The starting design is a 90-residue minibinder modelled against Mediator of RNA polymerase II transcription subunit 22 from Annelida.

Target sequence: MSKSQTTAKVLPPTKESQLKSYQKRLKDDVRSMYENFSEIFKLVKIDEDSVLGKPSQAEQDRYEIEVRAANMVRAAESLMRLVSEIKQFLILNDFAQVNEALKQNVDYYMRAQNKIDSHINIIREEMINELYDLEEEYYSSQYK

Starting design: MSSSSSISKADLLEIIALLDELLEKAAVAIELFRKLIAVVADGDDDDDDDDDDDDDDEEEILEEIEEILEEIKEVIEEIIELIDEIFDIA

This is the structural model for those sequences.
Amino acid sequence: MSKSQTTAKVLPPTKESQLKSYQKRLKDDVRSMYENFSEIFKLVKIDEDSVLGKPSQAEQDRYEIEVRAANMVRAAESLMRLVSEIKQFLILNDFAQVNEALKQNVDYYMRAQNKIDSHINIIREEMINELYDLEEEYYSSQYK
Amino acid sequence: MSSSSSISKADLLEIIALLDELLEKAAVAIELFRKLIAVVADGDDDDDDDDDDDDDDEEEILEEIEEILEEIKEVIEEIIELIDEIFDIA
């Protein structure tokens, strides 16, 4: 399957294209879960109301239910991974912009890039309590 | 009194909160899907003491799955709309 998505030059084109890709993957995973669930629901109702109650057909239906539920698990796991990817994308791109003046000072002394992934999640929590207060106070007075 | 016009801290935190909500709901959904697999695959428990090989457990699981899927869909729609608004995506 090809990823033929048109790129535009409004935001950096690669960033806009990536966000559209995330949105499509979110929709696709939910759609996969709904489609598989719909088929499971039909099979469960048919099994209970089986006209003849044939055992080999019931066993085939159980197998199909298992496969479809496994597909739903895979779609949910894809969603969880996608959440991590989107959070990392947002934090790296938008917190960097908001905290650019802070980052110039802190980046001078900050550690290697491999800490950024876990550090950004920590910074999110710290900024809720402390960092954005500091940013509003210091940046307003320092840059004016 | 909003200070940043491009992307505010409140907007980012709102998306992240929705993403965290989605993560929790996806984890719940996985547990429900695995429960369904276990109920359907075995049909019974390992104790051979099942007066509960009945329809109630299966139907409850299906109802819980339907609810969690709707909740996941709603959260995803909110995430998509918020991303469209914040980043001005067409």

Two binder helices lie along a helical, largely hydrophobic target surface. The first runs from around target D94 past V83 and V73 to R62, and the second returns from target V44 past Y34 to L19. Binder D20 and R34 form salt bridges with target K87 and E77, respectively.

All structures and outcomes here come from computed predictions, and no affinity has been measured. Mutations always refer to the binder, and each candidate is built on and compared with the current lead, initially the starting design.

## Candidate 1

L19N with L69H is predicted to be very harmful. Binder L19 normally rests against target V83, I86 and K87, and binder L69 against target M33, Y34 and F37. Both replacements bring polarity to mostly nonpolar patches, which may explain why no reliable pose emerges.

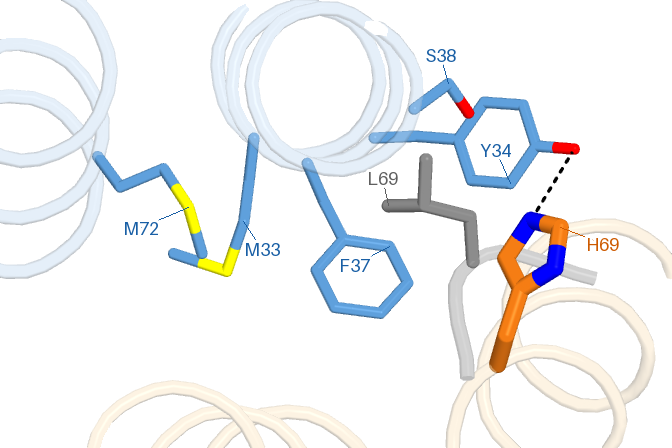
L69H near target M33, Y34 and F37, with the old side chain gray, the new one orange and target residues blue. Here and below, any dashes link polar atoms that lie close in one sampled model; the description keeps to bonds found in a majority of the models.

## Candidate 2

E66N and I80T together are expected to hurt badly. Binder E66 loses its packing against target F37, position 80 loses target Q23 and K27, and the binder shifts. Both new side chains are shorter and may no longer span the gap.

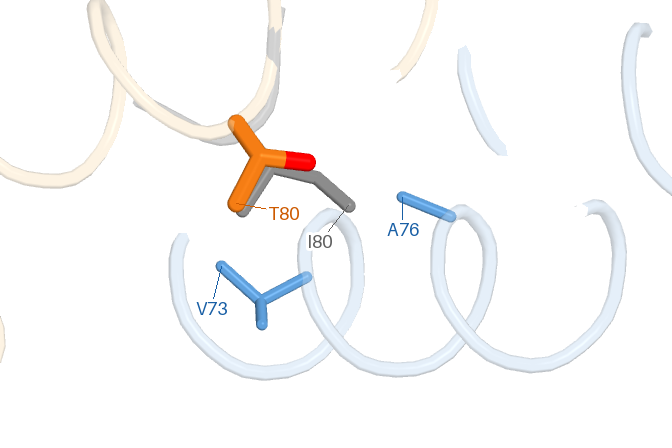
I80T with target V73 and A76, the old binder overlaid on the new pose.

## Candidate 3

With E66Q and I89L, the design is predicted to bind better, and it becomes the current lead. Q66 keeps the contact with target F37 while shedding a charge. In the terminal loop, L89 retains target L19 and K20 and adds E16. Either mutation could supply the gain, which comes despite binder L12 losing target D94.

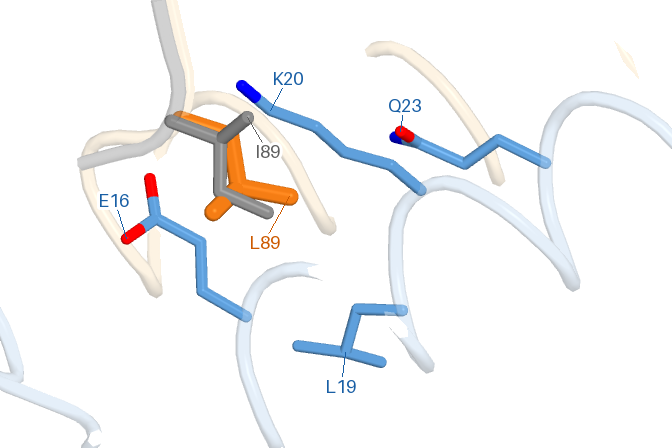
I89L beside target E16, L19 and K20.

## Candidate 4

The candidate carrying I30V and L69R is far inferior by the score. It has no dependable pose. Valine only trims the side chain facing target A76 and E77, so the likelier problem is a charged arginine aimed at target M33, Y34 and F37.

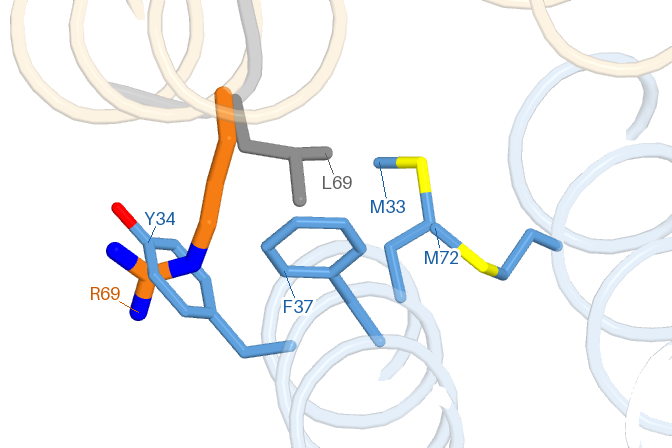
L69R near target M33, Y34 and F37, placed on the earlier design's pose.

## Candidate 5

Combining L69W and I80E is predicted to weaken binding greatly. W69 gains packing and a backbone hydrogen bond at target V30 but gives up F37, while binder E70 and K73 lose target Y34. E80 keeps target Q23 and forms a salt bridge with K27. The new polar bonds seemingly cannot repay the disturbed packing.

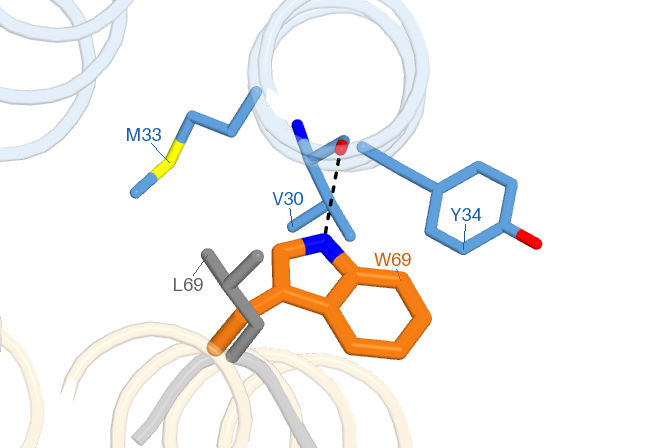
L69W with target V30, M33 and Y34, the old binder overlaid on the new pose.

## Candidate 6

F33L plus F87E is expected to do severe harm. Binder F33 covers target M33, M72 and V73, and binder F87 covers target L11, L19 and L90. Shrinking one and charging the other plausibly undermines two hydrophobic anchors, and the binder's placement becomes uncertain.

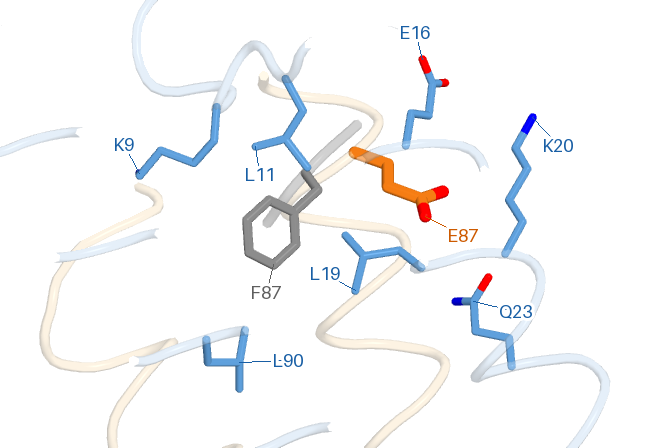
F87E near target L11, L19 and L90, placed on the earlier design's pose.

## Candidate 7

S4N and I30A are predicted to be helpful, and this candidate takes over as the current lead. Loop position 4 has no lasting target contact before or after. Where I30 pressed against target A76 and E77, alanine just grazes V73 and A76. Binder F33 now reaches target A76 and binder L12 regains target D94, though binder A26 loses target M80. Less bulk may let the helix settle, but neither mutation is tested alone.

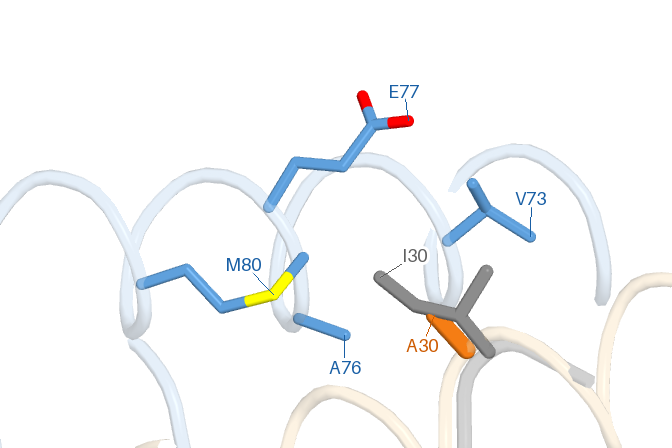
I30A facing target V73, A76 and E77.

## Candidate 8

Adding E70D and K73F makes little difference to the score, so neither is kept. D70 still hydrogen-bonds to target Y34, and F73 extends the lysine's packing on Y34 to target V30. Binder L12 and I83 lose contacts elsewhere, perhaps offsetting the added coverage.

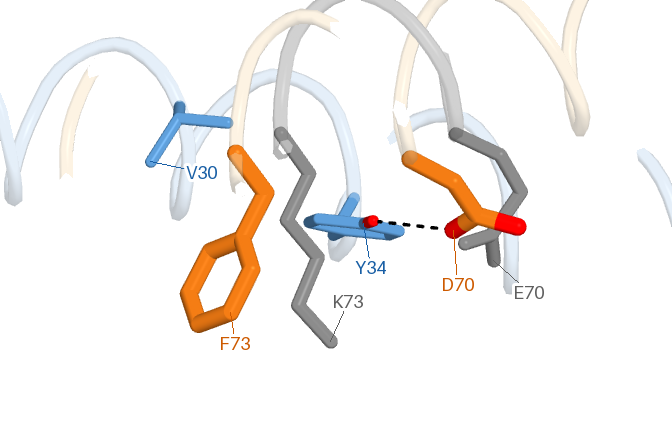
K73F and E70D beside target V30 and Y34.

## Candidate 9

The pair L12R and L23N is predicted to be harmless, without improving on the current lead. R12 lies against target D94 as leucine did, with no salt bridge despite the opposite charges. N23 still meets target M80 and V83, suggesting that this position tolerates polarity.

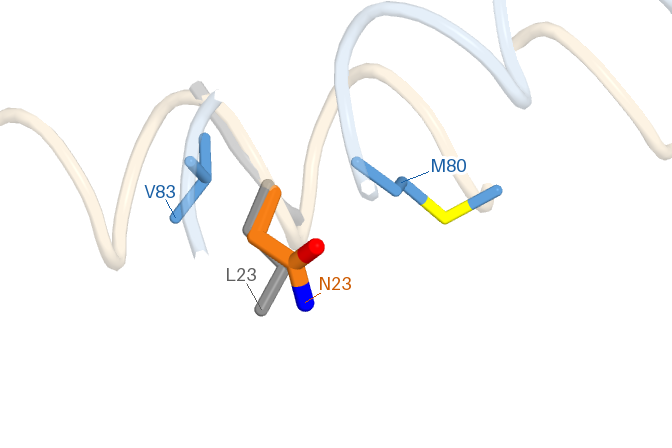
L23N beside target M80 and V83.

## Candidate 10

For L69R with I76L, much worse binding is predicted. The model settles on no trustworthy pose. Leucine could alter how position 76 fits target L26, V30 and L79, but this second poor result with R69 points more toward the cost of burying a charge.

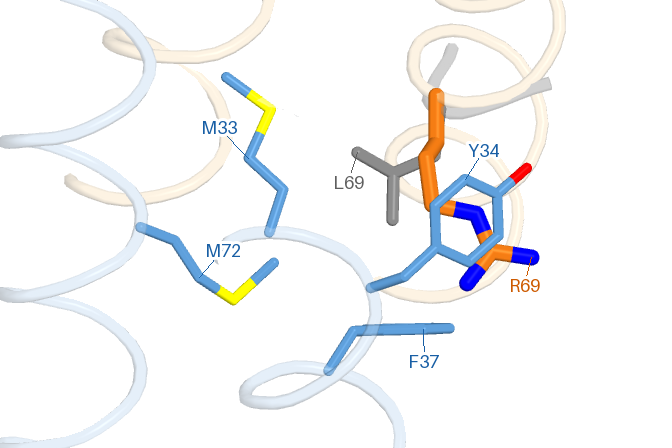
L69R near target M33, Y34 and F37, placed on the earlier design's pose.

## Candidate 11

L23M and L62F are expected neither to help nor to hurt. M23 preserves the contacts with target M80 and V83. F62 adds target I40 to the F37 and V44 that leucine touched, while binder Q66 loses target F37. The ring appears to fit without net benefit, and the current lead stays.

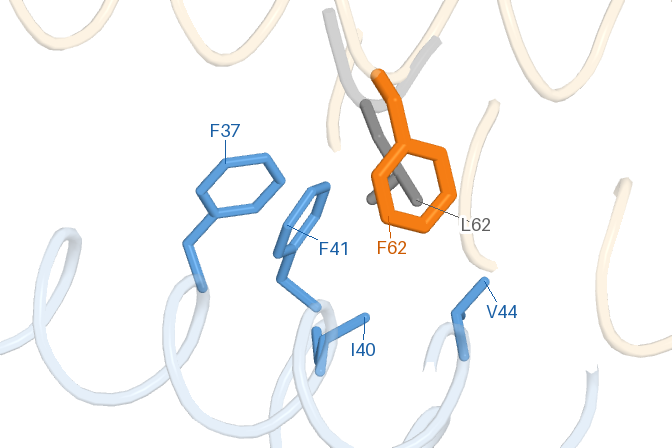
L62F among target F37, I40 and V44.

## Candidate 12

Introducing G43W and I72Y gives a design that is inferior by the score. Both original residues only skim the target. In the loop, W43 now lies against target V44, while Y72 meets target M33, Y34 and F37 and hydrogen-bonds to the M33 backbone. These contacts belong to a different pose, suggesting that the added bulk displaces the binder.

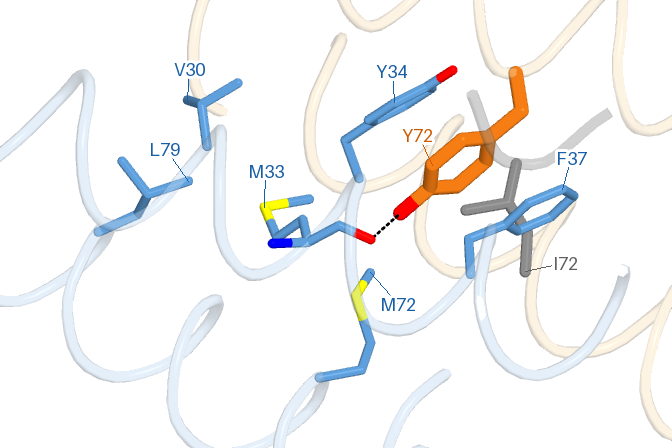
I72Y near target M33, Y34 and F37.

## Candidate 13

D84S with D88S leaves predicted binding about the same, and the current lead stands. Serine takes over the hydrogen bond from position 84 to target Q23, and loop position 88 remains without a stable contact. Neither negative charge seems necessary.

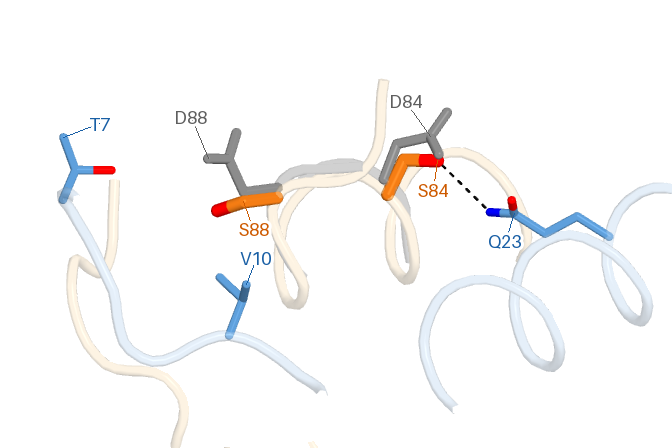
D84S and D88S with target T7, V10 and Q23.

## Candidate 14

Together, L23F and D84A are predicted to be neutral and are not carried forward. F23 occupies the same site on target M80 and V83, and binder A26 and A27 also pick up target M80. Alanine cannot keep the hydrogen bond to target Q23, so that bond is probably dispensable or compensated here.

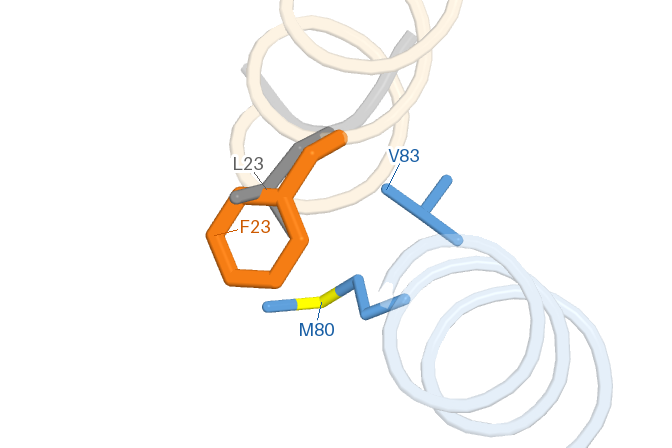
L23F against target M80 and V83.

## Candidate 15

L22Y and K73W are expected to hurt severely. Binder L22 originally contacts target V83 and binder K73 target Y34, but the candidate cannot be placed with confidence. Crowding is a plausible cause. Position 73 accepted phenylalanine, which casts some suspicion on Y22, although tryptophan is larger still.

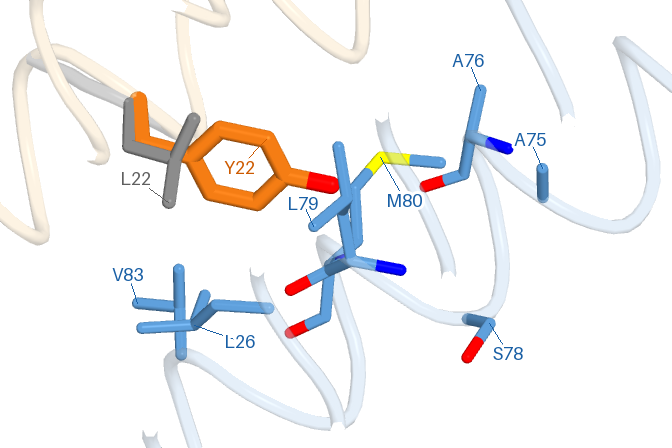
L22Y near target L79, M80 and V83, placed on the earlier design's pose.

## Candidate 16

With L36M and F87Y, the score is essentially level and the current lead remains. M36 keeps target I40 and adds A69. Y87 holds the three target leucines that phenylalanine covered and also reaches target K15. Preserving nonpolar bulk probably explains the tolerance.

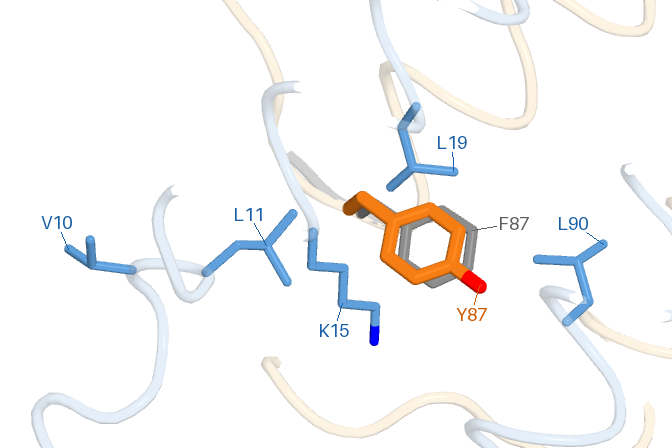
F87Y among target L11, K15, L19 and L90.

## Candidate 17

The loop mutations I7M and D88G are predicted to be harmless but bring no gain, so they are dropped. M7 loses the isoleucine's faint contact with target D94 and Q97, and position 88 again makes no persistent contact. Both appear peripheral.

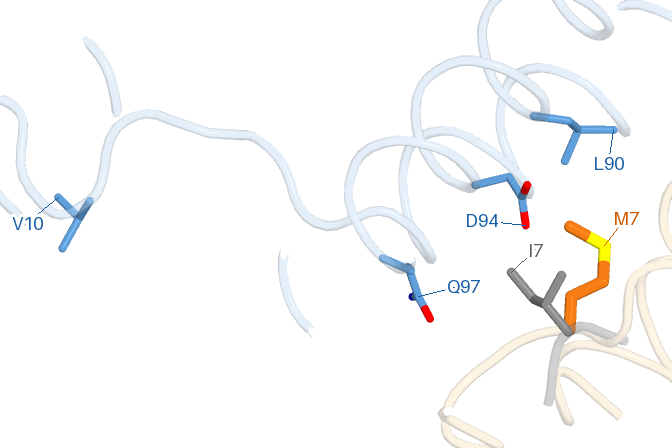
I7M near target D94 and Q97.

## Candidate 18

A30D paired with L62F is far inferior by the score. The binder moves: D30 leaves target V73 and A76 for a hydrogen bond to Q23 and a salt bridge with K27, while F62 trades target F37 and V44 for L90. Since F62 was tolerated earlier, the likelier cause is an aspartate unsuited to the nonpolar site that alanine faced.

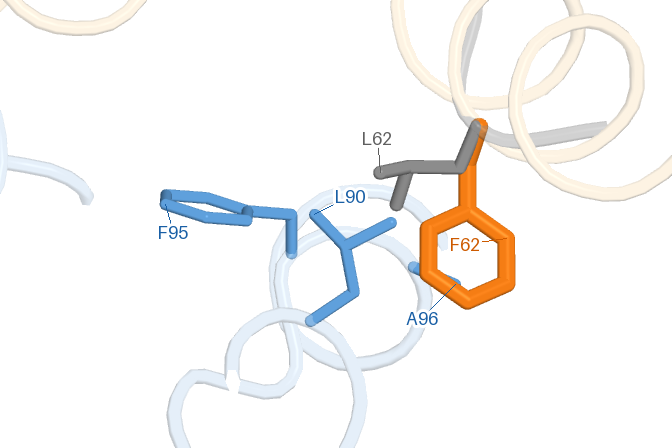
L62F with target L90, F95 and A96, the old binder overlaid on the new pose.

## Candidate 19

L22V and F33R are predicted to be strongly harmful. In a shifted pose, V22 moves from target V83 to L79. R33 keeps target V73 and gains A69 but loses M33, M72 and A76, and binder R34 loses its salt bridge with target E77. Arginine probably fills the ring's hydrophobic site poorly, though the shorter valine may contribute.

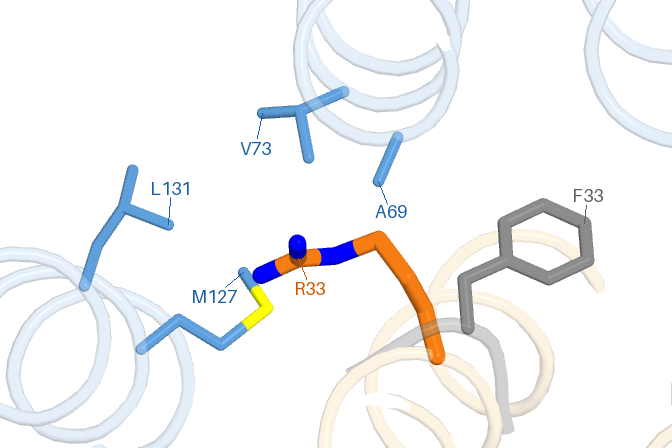
F33R with target A69 and V73, the old binder overlaid on the new pose.

## What the target wants

The best design is candidate 7, which carries S4N, I30A, E66Q and I89L and is predicted to bind far better than the starting design.

Final design: MSSNSSISKADLLEIIALLDELLEKAAVAAELFRKLIAVVADGDDDDDDDDDDDDDDEEEILEEIQEILEEIKEVIEEIIELIDEIFDLA

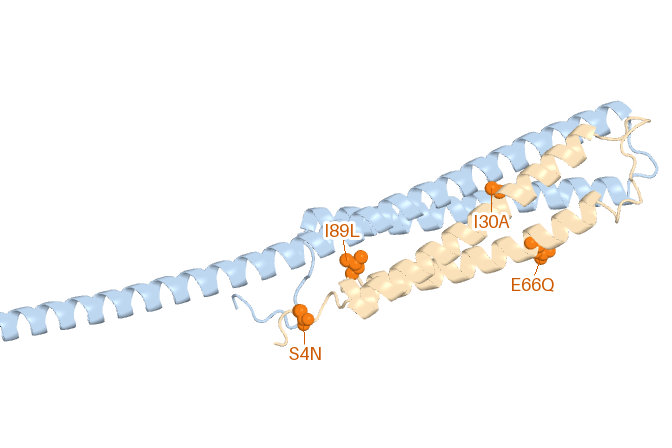
The final complex, with the target pale blue, the binder pale orange and side chains that differ from the start as orange spheres.

Because mutations come in pairs, preferences at individual positions are inferences. The predictions favor a hydrophobic strip along both binder helices. On the first, binder L19 and L22 meet the patch around target V83, and binder F33 covers target M33, M72, V73 and A76. On the second, binder L69 fits target M33, Y34 and F37, binder I76 meets target L26, V30 and L79, and binder I80 rests against target Q23 and K27. An aromatic ring at binder position 87 suits target L11, L19 and L90.

The favored design also has a small, uncharged residue at binder position 30, glutamine at 66 and leucine at 89, and it retains the salt bridges to target K87 and E77. Binder positions 7, 12, 23, 36, 62, 70, 84 and 88 accept the substitutions tried in at least one pairing, without predicted gain.

The predictions argue against charge at binder positions 30, 33, 69, 80 and 87, and against large rings at 22, 69 and 72. On this target, additional contacts or salt bridges are not expected to help when they disturb the existing packing.